A proline, flanked by a lysine and a glycine, was the landmark of this site on a Rha family transcriptional regulator from Pseudomonadota. The binder was an antibody Fv, with its heavy and light chains each numbered sequentially. All structures and binding effects were computed rather than measured, and may be mistaken.

Target: MDDPNAIINKLGGTSAVAQIFNIKPGSVSEWRHTGIPPARLMYLRLAHPEIFSNVPTESKPRDRAASPA

Starting Fv: VH: EVQLVESGGGLVQPGGSLRLSCAASGFTFSRFSMNWVRQAPGKGLEWVGEITNEMVDYTTHYAESVKGRFTISRDDSKNSLYLQMNSLKTEDTAVYYCARGQRPAGFYTDPNDAEAPWGQGTTVTVSS VL: DIVMTQTPLSLSVTPGQPASISCKSSQSVEDDDGTNYLNWVLQKPGQSPQRLIYEASNRASGVPDRFSGSGSGTDFTLKISRVEAEDVGVYYCMQDFSEYTFGQGTKLEIK

In silico complex, binder last:
Amino acid sequence: MDDPNAIINKLGGTSAVAQIFNIKPGSVSEWRHTGIPPARLMYLRLAHPEIFSNVPTESKPRDRAASPA
Amino acid sequence: EVQLVESGGGLVQPGGSLRLSCAASGFTFSRFSMNWVRQAPGKGLEWVGEITNEMVDYTTHYAESVKGRFTISRDDSKNSLYLQMNSLKTEDTAVYYCARGQRPAGFYTDPNDAEAPWGQGTTVTVSS
Amino acid sequence: DIVMTQTPLSLSVTPGQPASISCKSSQSVEDDDGTNYLNWVLQKPGQSPQRLIYEASNRASGVPDRFSGSGSGTDFTLKISRVEAEDVGVYYCMQDFSEYTFGQGTKLEIK
Repeated sequence: MDDPNAIINKLGGTSAVAQIFNIKPGSVSEWRHTGIPPARLMYLRLAHPEIFSNVPTESKPRDRAASPA
Repeated sequence: EVQLVESGGGLVQPGGSLRLSCAASGFTFSRFSMNWVRQAPGKGLEWVGEITNEMVDYTTHYAESVKGRFTISRDDSKNSLYLQMNSLKTEDTAVYYCARGQRPAGFYTDPNDAEAPWGQGTTVTVSS
Repeated sequence: DIVMTQTPLSLSVTPGQPASISCKSSQSVEDDDGTNYLNWVLQKPGQSPQRLIYEASNRASGVPDRFSGSGSGTDFTLKISRVEAEDVGVYYCMQDFSEYTFGQGTKLEIK
């Protein structure tokens, strides 16, 4: 799973990822085209392992995907 | 209540140095990026620079007008933001504000966004 | 840098009358998700700036509903439906999509 758009969307979109890192949204929007920097991607793998694995999370409902968290 | 209080302004000669401080309270300081914004007398607002947080390794970004002369740092244990200004020029004369990084809106709007988290400012005068 | 251009730069308004301020950006401040990272900030005389509008159209807490924002992409407008004496000050548009940039400011005075 190395498509930056898929990763960003699973985390709740550009605004959500900008809040995760507390950085400007323009930087995250740029990542959709250039890729997520390796250090940031490594952090996401550690902090949000559920979006990088096939194992379902135990409390599923916040995937209330309709609601972006 | 979110509060930001700047200090350390004063009169300095061109070529001199000055260090500004910003004391933060009322929020979890360590989780936010912080910005410096300045306003020259009778002029508009100008962004000076930013320091991010521990999660992204405290990276810094600067306006071209100050790059190489100003350094932003922070001490999360003291809830404090700093601006080291070196090689000061007369055009650096301004009121300097610290401002907490604003969050994107929608479900992500922190209630504190409505309180306009800017400090009261500290005045730097660079004059011969 | 994203350049923000405000018009007019000065506005003199009779109390109770409407006011409108335009802001144009040199590049889109709208992200791929449709969010417009455009703020309106008021600096009253002798005070620090305070945010009125975020994301183009959302009022900050405590801001009267006579203030409204609209627009998308590169073109934005702040409207005050009925100007009051307390609205005097300088209005800035400001983008926080990337490193902050501000419009030149619009000074609002009561006539």

In the starting model, light Y37 and F97 lay against that proline, target P25, while light D32 and D33 formed salt bridges with target R32. Heavy M55 and V56 covered a hydrophobic patch around target F21, and heavy E50 and D57 paired with target K24 and R40, respectively. Each step was compared with the parent, the best design up to that point.

With light F97L, computed binding went down. The CDR-L3 phenylalanine had rested on target P25 and G26, with a backbone-to-backbone hydrogen bond to G26. The variant could not be placed reliably, but a branched leucine may have been a poorer cover than a flat ring for a proline and a bare glycine.

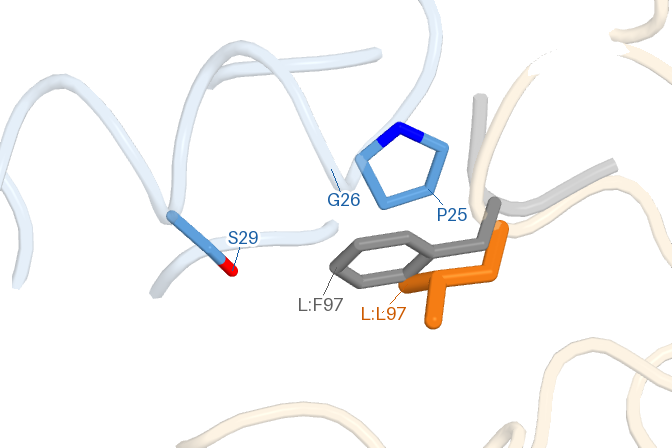
Light F97L is shown near target P25, G26 and S29, with the old side chain gray, the new one orange and target residues blue. These views use one predicted model apiece and draw its polar contacts as dashes; the text follows the consensus of the predictions, so the two can differ.

Light Y37W lowered predicted affinity. In CDR-L1, the tyrosine had touched target P25 and hydrogen-bonded to target S15. Tryptophan kept an aromatic face but added bulk and removed the hydroxyl. Crowding was a plausible cause, though there was no trustworthy pose to check it against.

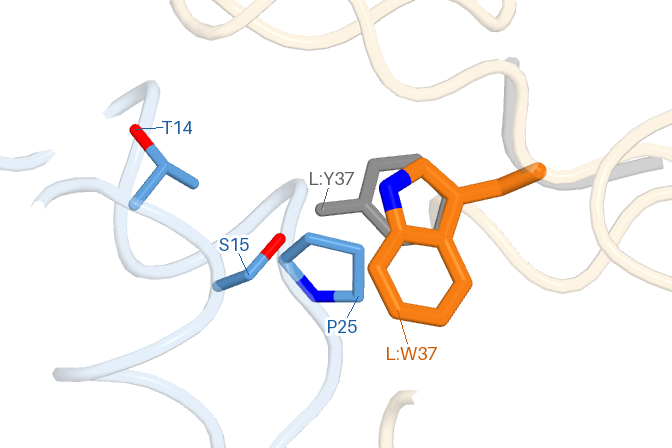
Light Y37W is shown beside target T14, S15 and P25.

Heavy N53I left predicted binding about the same. The CDR-H2 asparagine had hydrogen-bonded to the backbone of target F21, whereas isoleucine leaned on target N22. The backbones of heavy S33 and R103 gained bonds to N22, and that of heavy G106 to target Q19. Earlier bonds from heavy R31 and S33 to N22 disappeared, as did the one from light Y37 to target S15. These exchanges appeared to cancel, and the parent was retained.

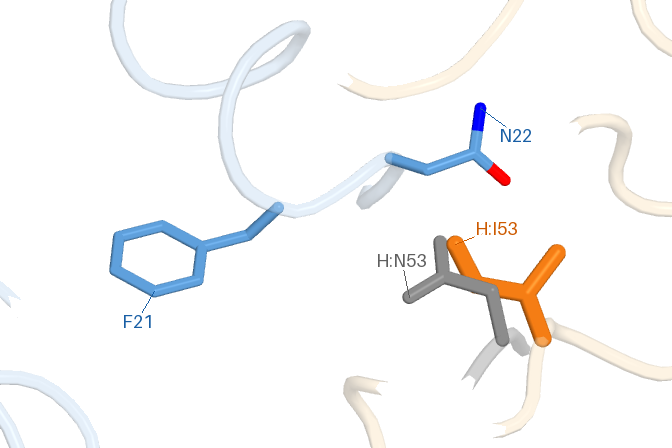
Heavy N53I is shown with target F21 and N22.

Heavy V56I brought a predicted loss. Valine had sat among target F21, I23 and R40, and the variant's placement was uncertain. Because isoleucine was just one carbon larger and also hydrophobic, the result suggested little spare room there.

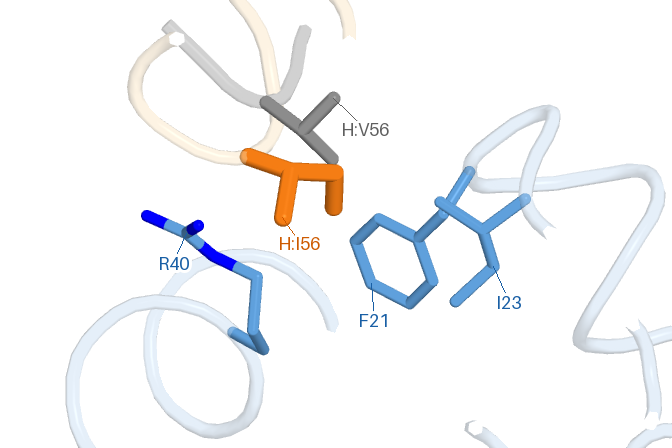
Heavy V56I is shown among target F21, I23 and R40.

Predicted binding was reduced by light F97D, and no dependable pose emerged. The change replaced the ring over target P25 and G26 with a short, charged side chain. A carboxylate would be expected to cover less of that surface and to be costly to remove from water.

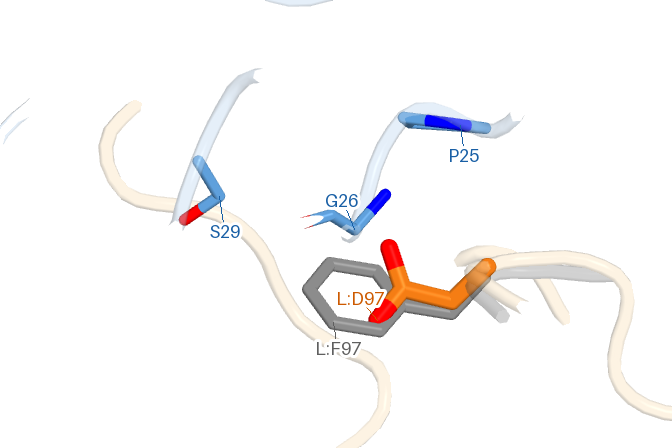
Light F97D is laid onto the parent's pose beside target P25, G26 and S29.

After light Y37L, predicted affinity fell sharply. Leucine offered neither the ring that had met target P25 nor the hydroxyl that had reached target S15, and its own contacts were unresolved. The S15 bond had vanished under heavy N53I without a net penalty, and tryptophan had cost less here, so the ring seemed the more important part of the tyrosine.

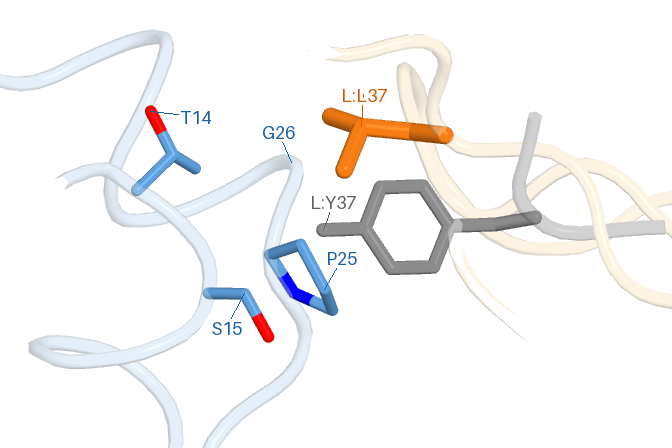
Light Y37L is shown near target T14, S15, P25 and G26.

Heavy M55L improved predicted binding and was carried forward. Methionine had reached from CDR-H2 to target I20, F21 and Y43. Leucine kept the aromatic partners and gave up I20, so broader contact did not explain the gain. A more compact, less flexible side chain may have settled against the rings at a smaller cost in freedom of motion.

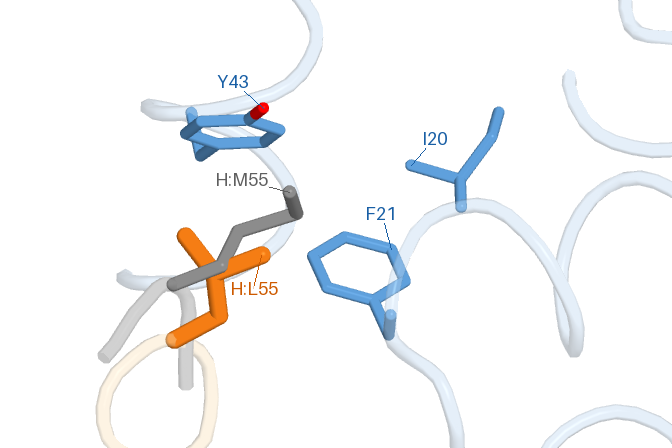
Heavy M55L is shown with target I20, F21 and Y43.

On this new parent, heavy V56W caused a large predicted loss. Valine had still been nestled against target F21, I23 and R40, now with a hydrogen bond from its backbone to R40 as well. The tryptophan variant yielded no convincing complex. Taken with the smaller loss for isoleucine, it pointed to a confined space where the penalty grew with size.

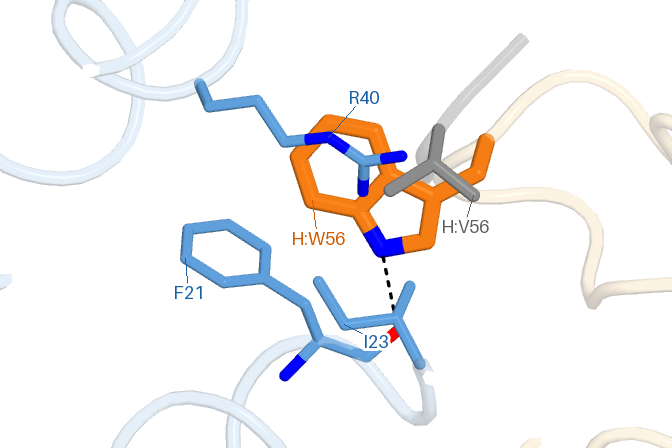
Heavy V56W is shown beside target F21, I23 and R40.

Light F97L, now alongside heavy L55, was again inferior by the score. This time the contacts could be read: leucine still touched target P25 and kept the backbone bond to target G26, but no longer lay against the glycine. The Fv shifted, losing hydrogen bonds from heavy R31 to target N22 and from light D31 to target S15. By spanning both proline and glycine, the ring may have helped seat the whole binder.

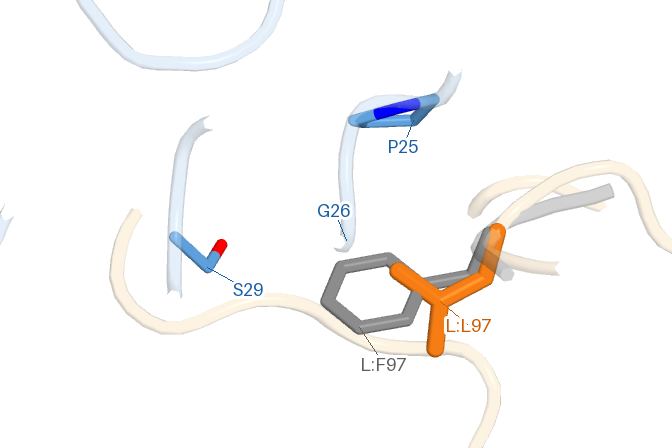
Light F97L is shown next to target P25, G26 and S29.

Computed binding went down steeply with heavy R31N. The CDR-H1 arginine had bonded to target N22 through its backbone, which asparagine could in principle also have done. With the variant's pose in doubt, the contacts did not account for so large an effect.

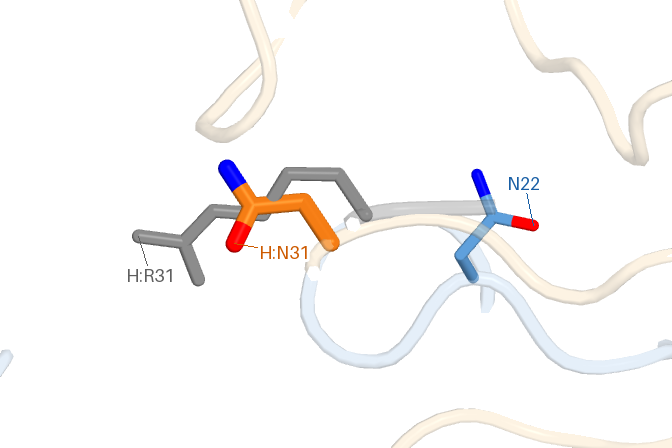
Heavy R31N is shown near target N22.

Heavy P104Y reduced predicted binding. In the parent, this CDR-H3 proline had rested on target Q19, and the tyrosine lay against target P25 instead. The new contact apparently did not make up for leaving Q19, or for losing the restraint that proline placed on the loop.

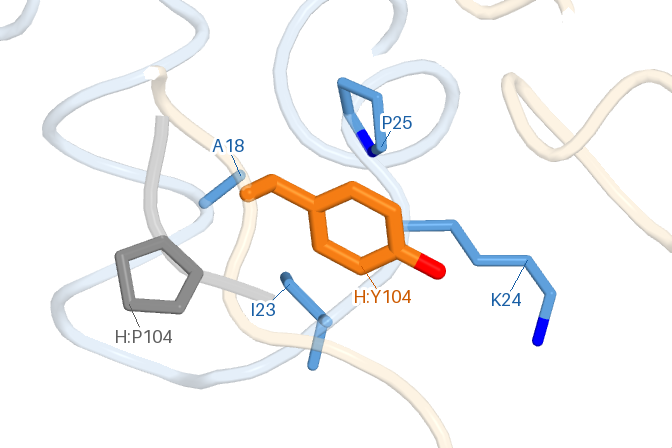
Heavy P104Y is shown with target A18, I23, K24 and P25, with the parent laid onto the variant's pose.

A large predicted loss followed light F97P, for which no credible arrangement was found. Proline removed the aromatic cover from target P25 and G26. It also lacked an amide hydrogen and constrained the main chain, which may have disrupted the backbone bond to G26. That would explain why it fared worse than leucine or aspartate had.

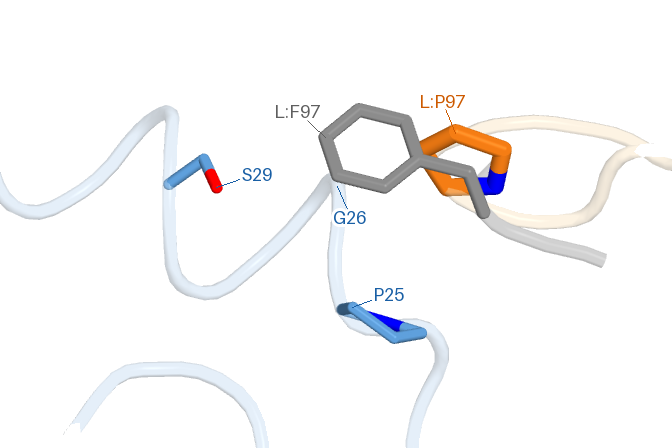
Light F97P is shown beside target P25, G26 and S29.

Predicted affinity fell with light D33H. In the parent, the aspartate had hydrogen-bonded to the backbone of target T14 and S15 and to the S15 side chain. Histidine touched S15 and kept the side-chain bond, but its backbone partner became target G12. Nearby, light D32 moved against target G13 and T14, light D31 left T14, and light Y37 lost its bond to S15. A small carboxylate was probably the better match for backbone amides exposed at the start of a helix.

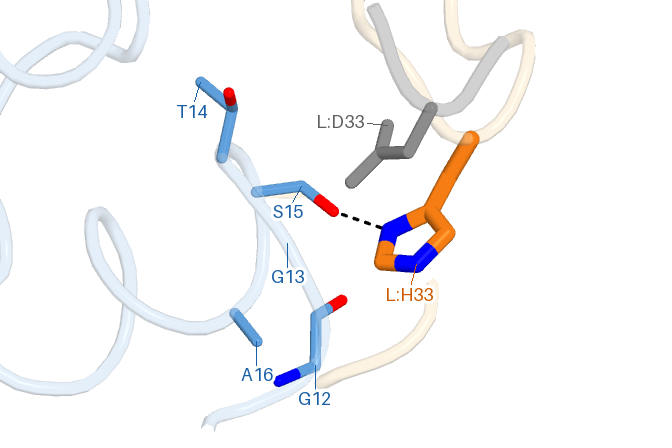
Light D33H is shown along target G12, G13, T14, S15 and A16.

Light D96W produced a large predicted gain and joined heavy M55L in the parent. The CDR-L3 aspartate had only grazed target K24 and P25, whereas tryptophan lay against P25, adding another aromatic face beside light Y37 and F97. Heavy R103 gained a bond to the backbone of target Q19 and contact with target N22, and heavy P104 reached target A18. Light D31 and Y37 lost their bonds to target S15. Replacing a little-used charge with a broad ring on the proline was the likely benefit, perhaps helped by the closer fit of CDR-H3.

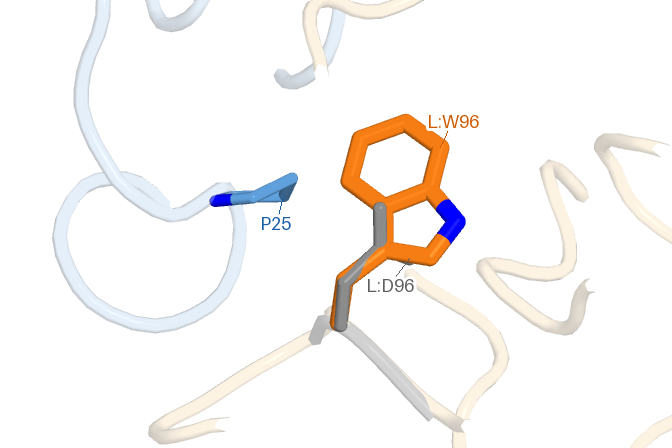
Light D96W is shown at target P25, with the parent laid onto the variant's pose.

When heavy N53I was made on that parent, predicted affinity rose, and the change was kept. Asparagine's bonds to the backbone of target F21 and N22 gave way to isoleucine resting on N22. Heavy S33 exchanged its bond to the N22 backbone for bonds to that residue's side chain, and heavy R103 gained one to the backbone of target S15. The backbones of heavy R31 and V56 lost their bonds to target N22 and R40, respectively. Since the same change had earlier been neutral, its value seemed to depend on heavy L55, light W96 or both, a distinction no variant tested.

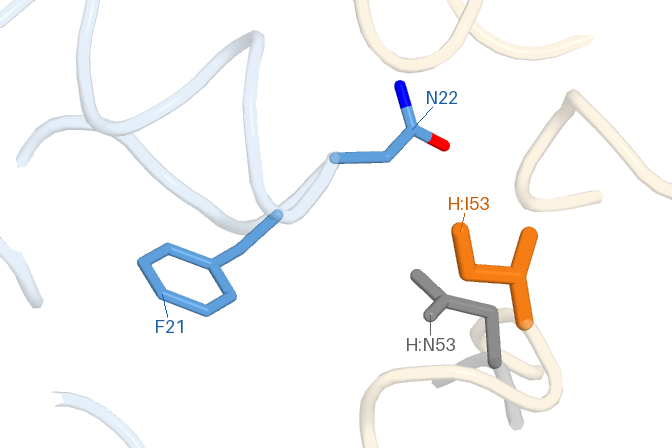
Heavy N53I is shown beside target F21 and N22.

The best design was heavy M55L + light D96W + heavy N53I. Its computed binding was far better than that of the start, and its interface was predicted with confidence.

Final Fv: VH: EVQLVESGGGLVQPGGSLRLSCAASGFTFSRFSMNWVRQAPGKGLEWVGEITIELVDYTTHYAESVKGRFTISRDDSKNSLYLQMNSLKTEDTAVYYCARGQRPAGFYTDPNDAEAPWGQGTTVTVSS VL: DIVMTQTPLSLSVTPGQPASISCKSSQSVEDDDGTNYLNWVLQKPGQSPQRLIYEASNRASGVPDRFSGSGSGTDFTLKISRVEAEDVGVYYCMQWFSEYTFGQGTKLEIK

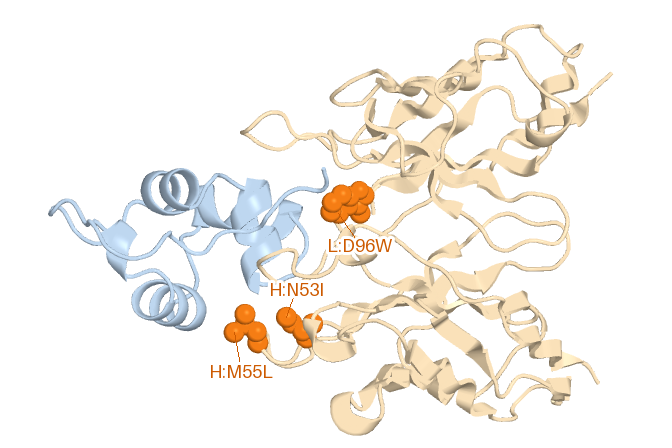
The final complex is shown with the target pale blue, the binder pale orange and the side chains that differ from the start as orange spheres.

Above all, the predictions favored aromatic side chains around target P25 and G26: tryptophan at light 96, tyrosine at light 37, and phenylalanine at light 97 with its backbone free to bond to G26. Around target F21 they favored compact aliphatic residues, leucine at heavy 55 and valine at heavy 56. Isoleucine at heavy 53 suited target N22 once the other two changes were present. Aspartate was preferred to histidine at light 33, beside target T14 and S15.

The final model also held salt bridges from heavy E50 to target K24, heavy D57 to target R40, and light D32 and D33 to target R32, although only D33 among these was varied. Heavy S33 and CDR-H3 supplied hydrogen bonds along target S15, Q19 and N22. The predictions argued against extra bulk at heavy 56, non-aromatic residues at light 37 or 97, and a larger ring at light 37. They also favored keeping proline over tyrosine at heavy 104 and, for reasons the contacts left open, arginine over asparagine at heavy 31.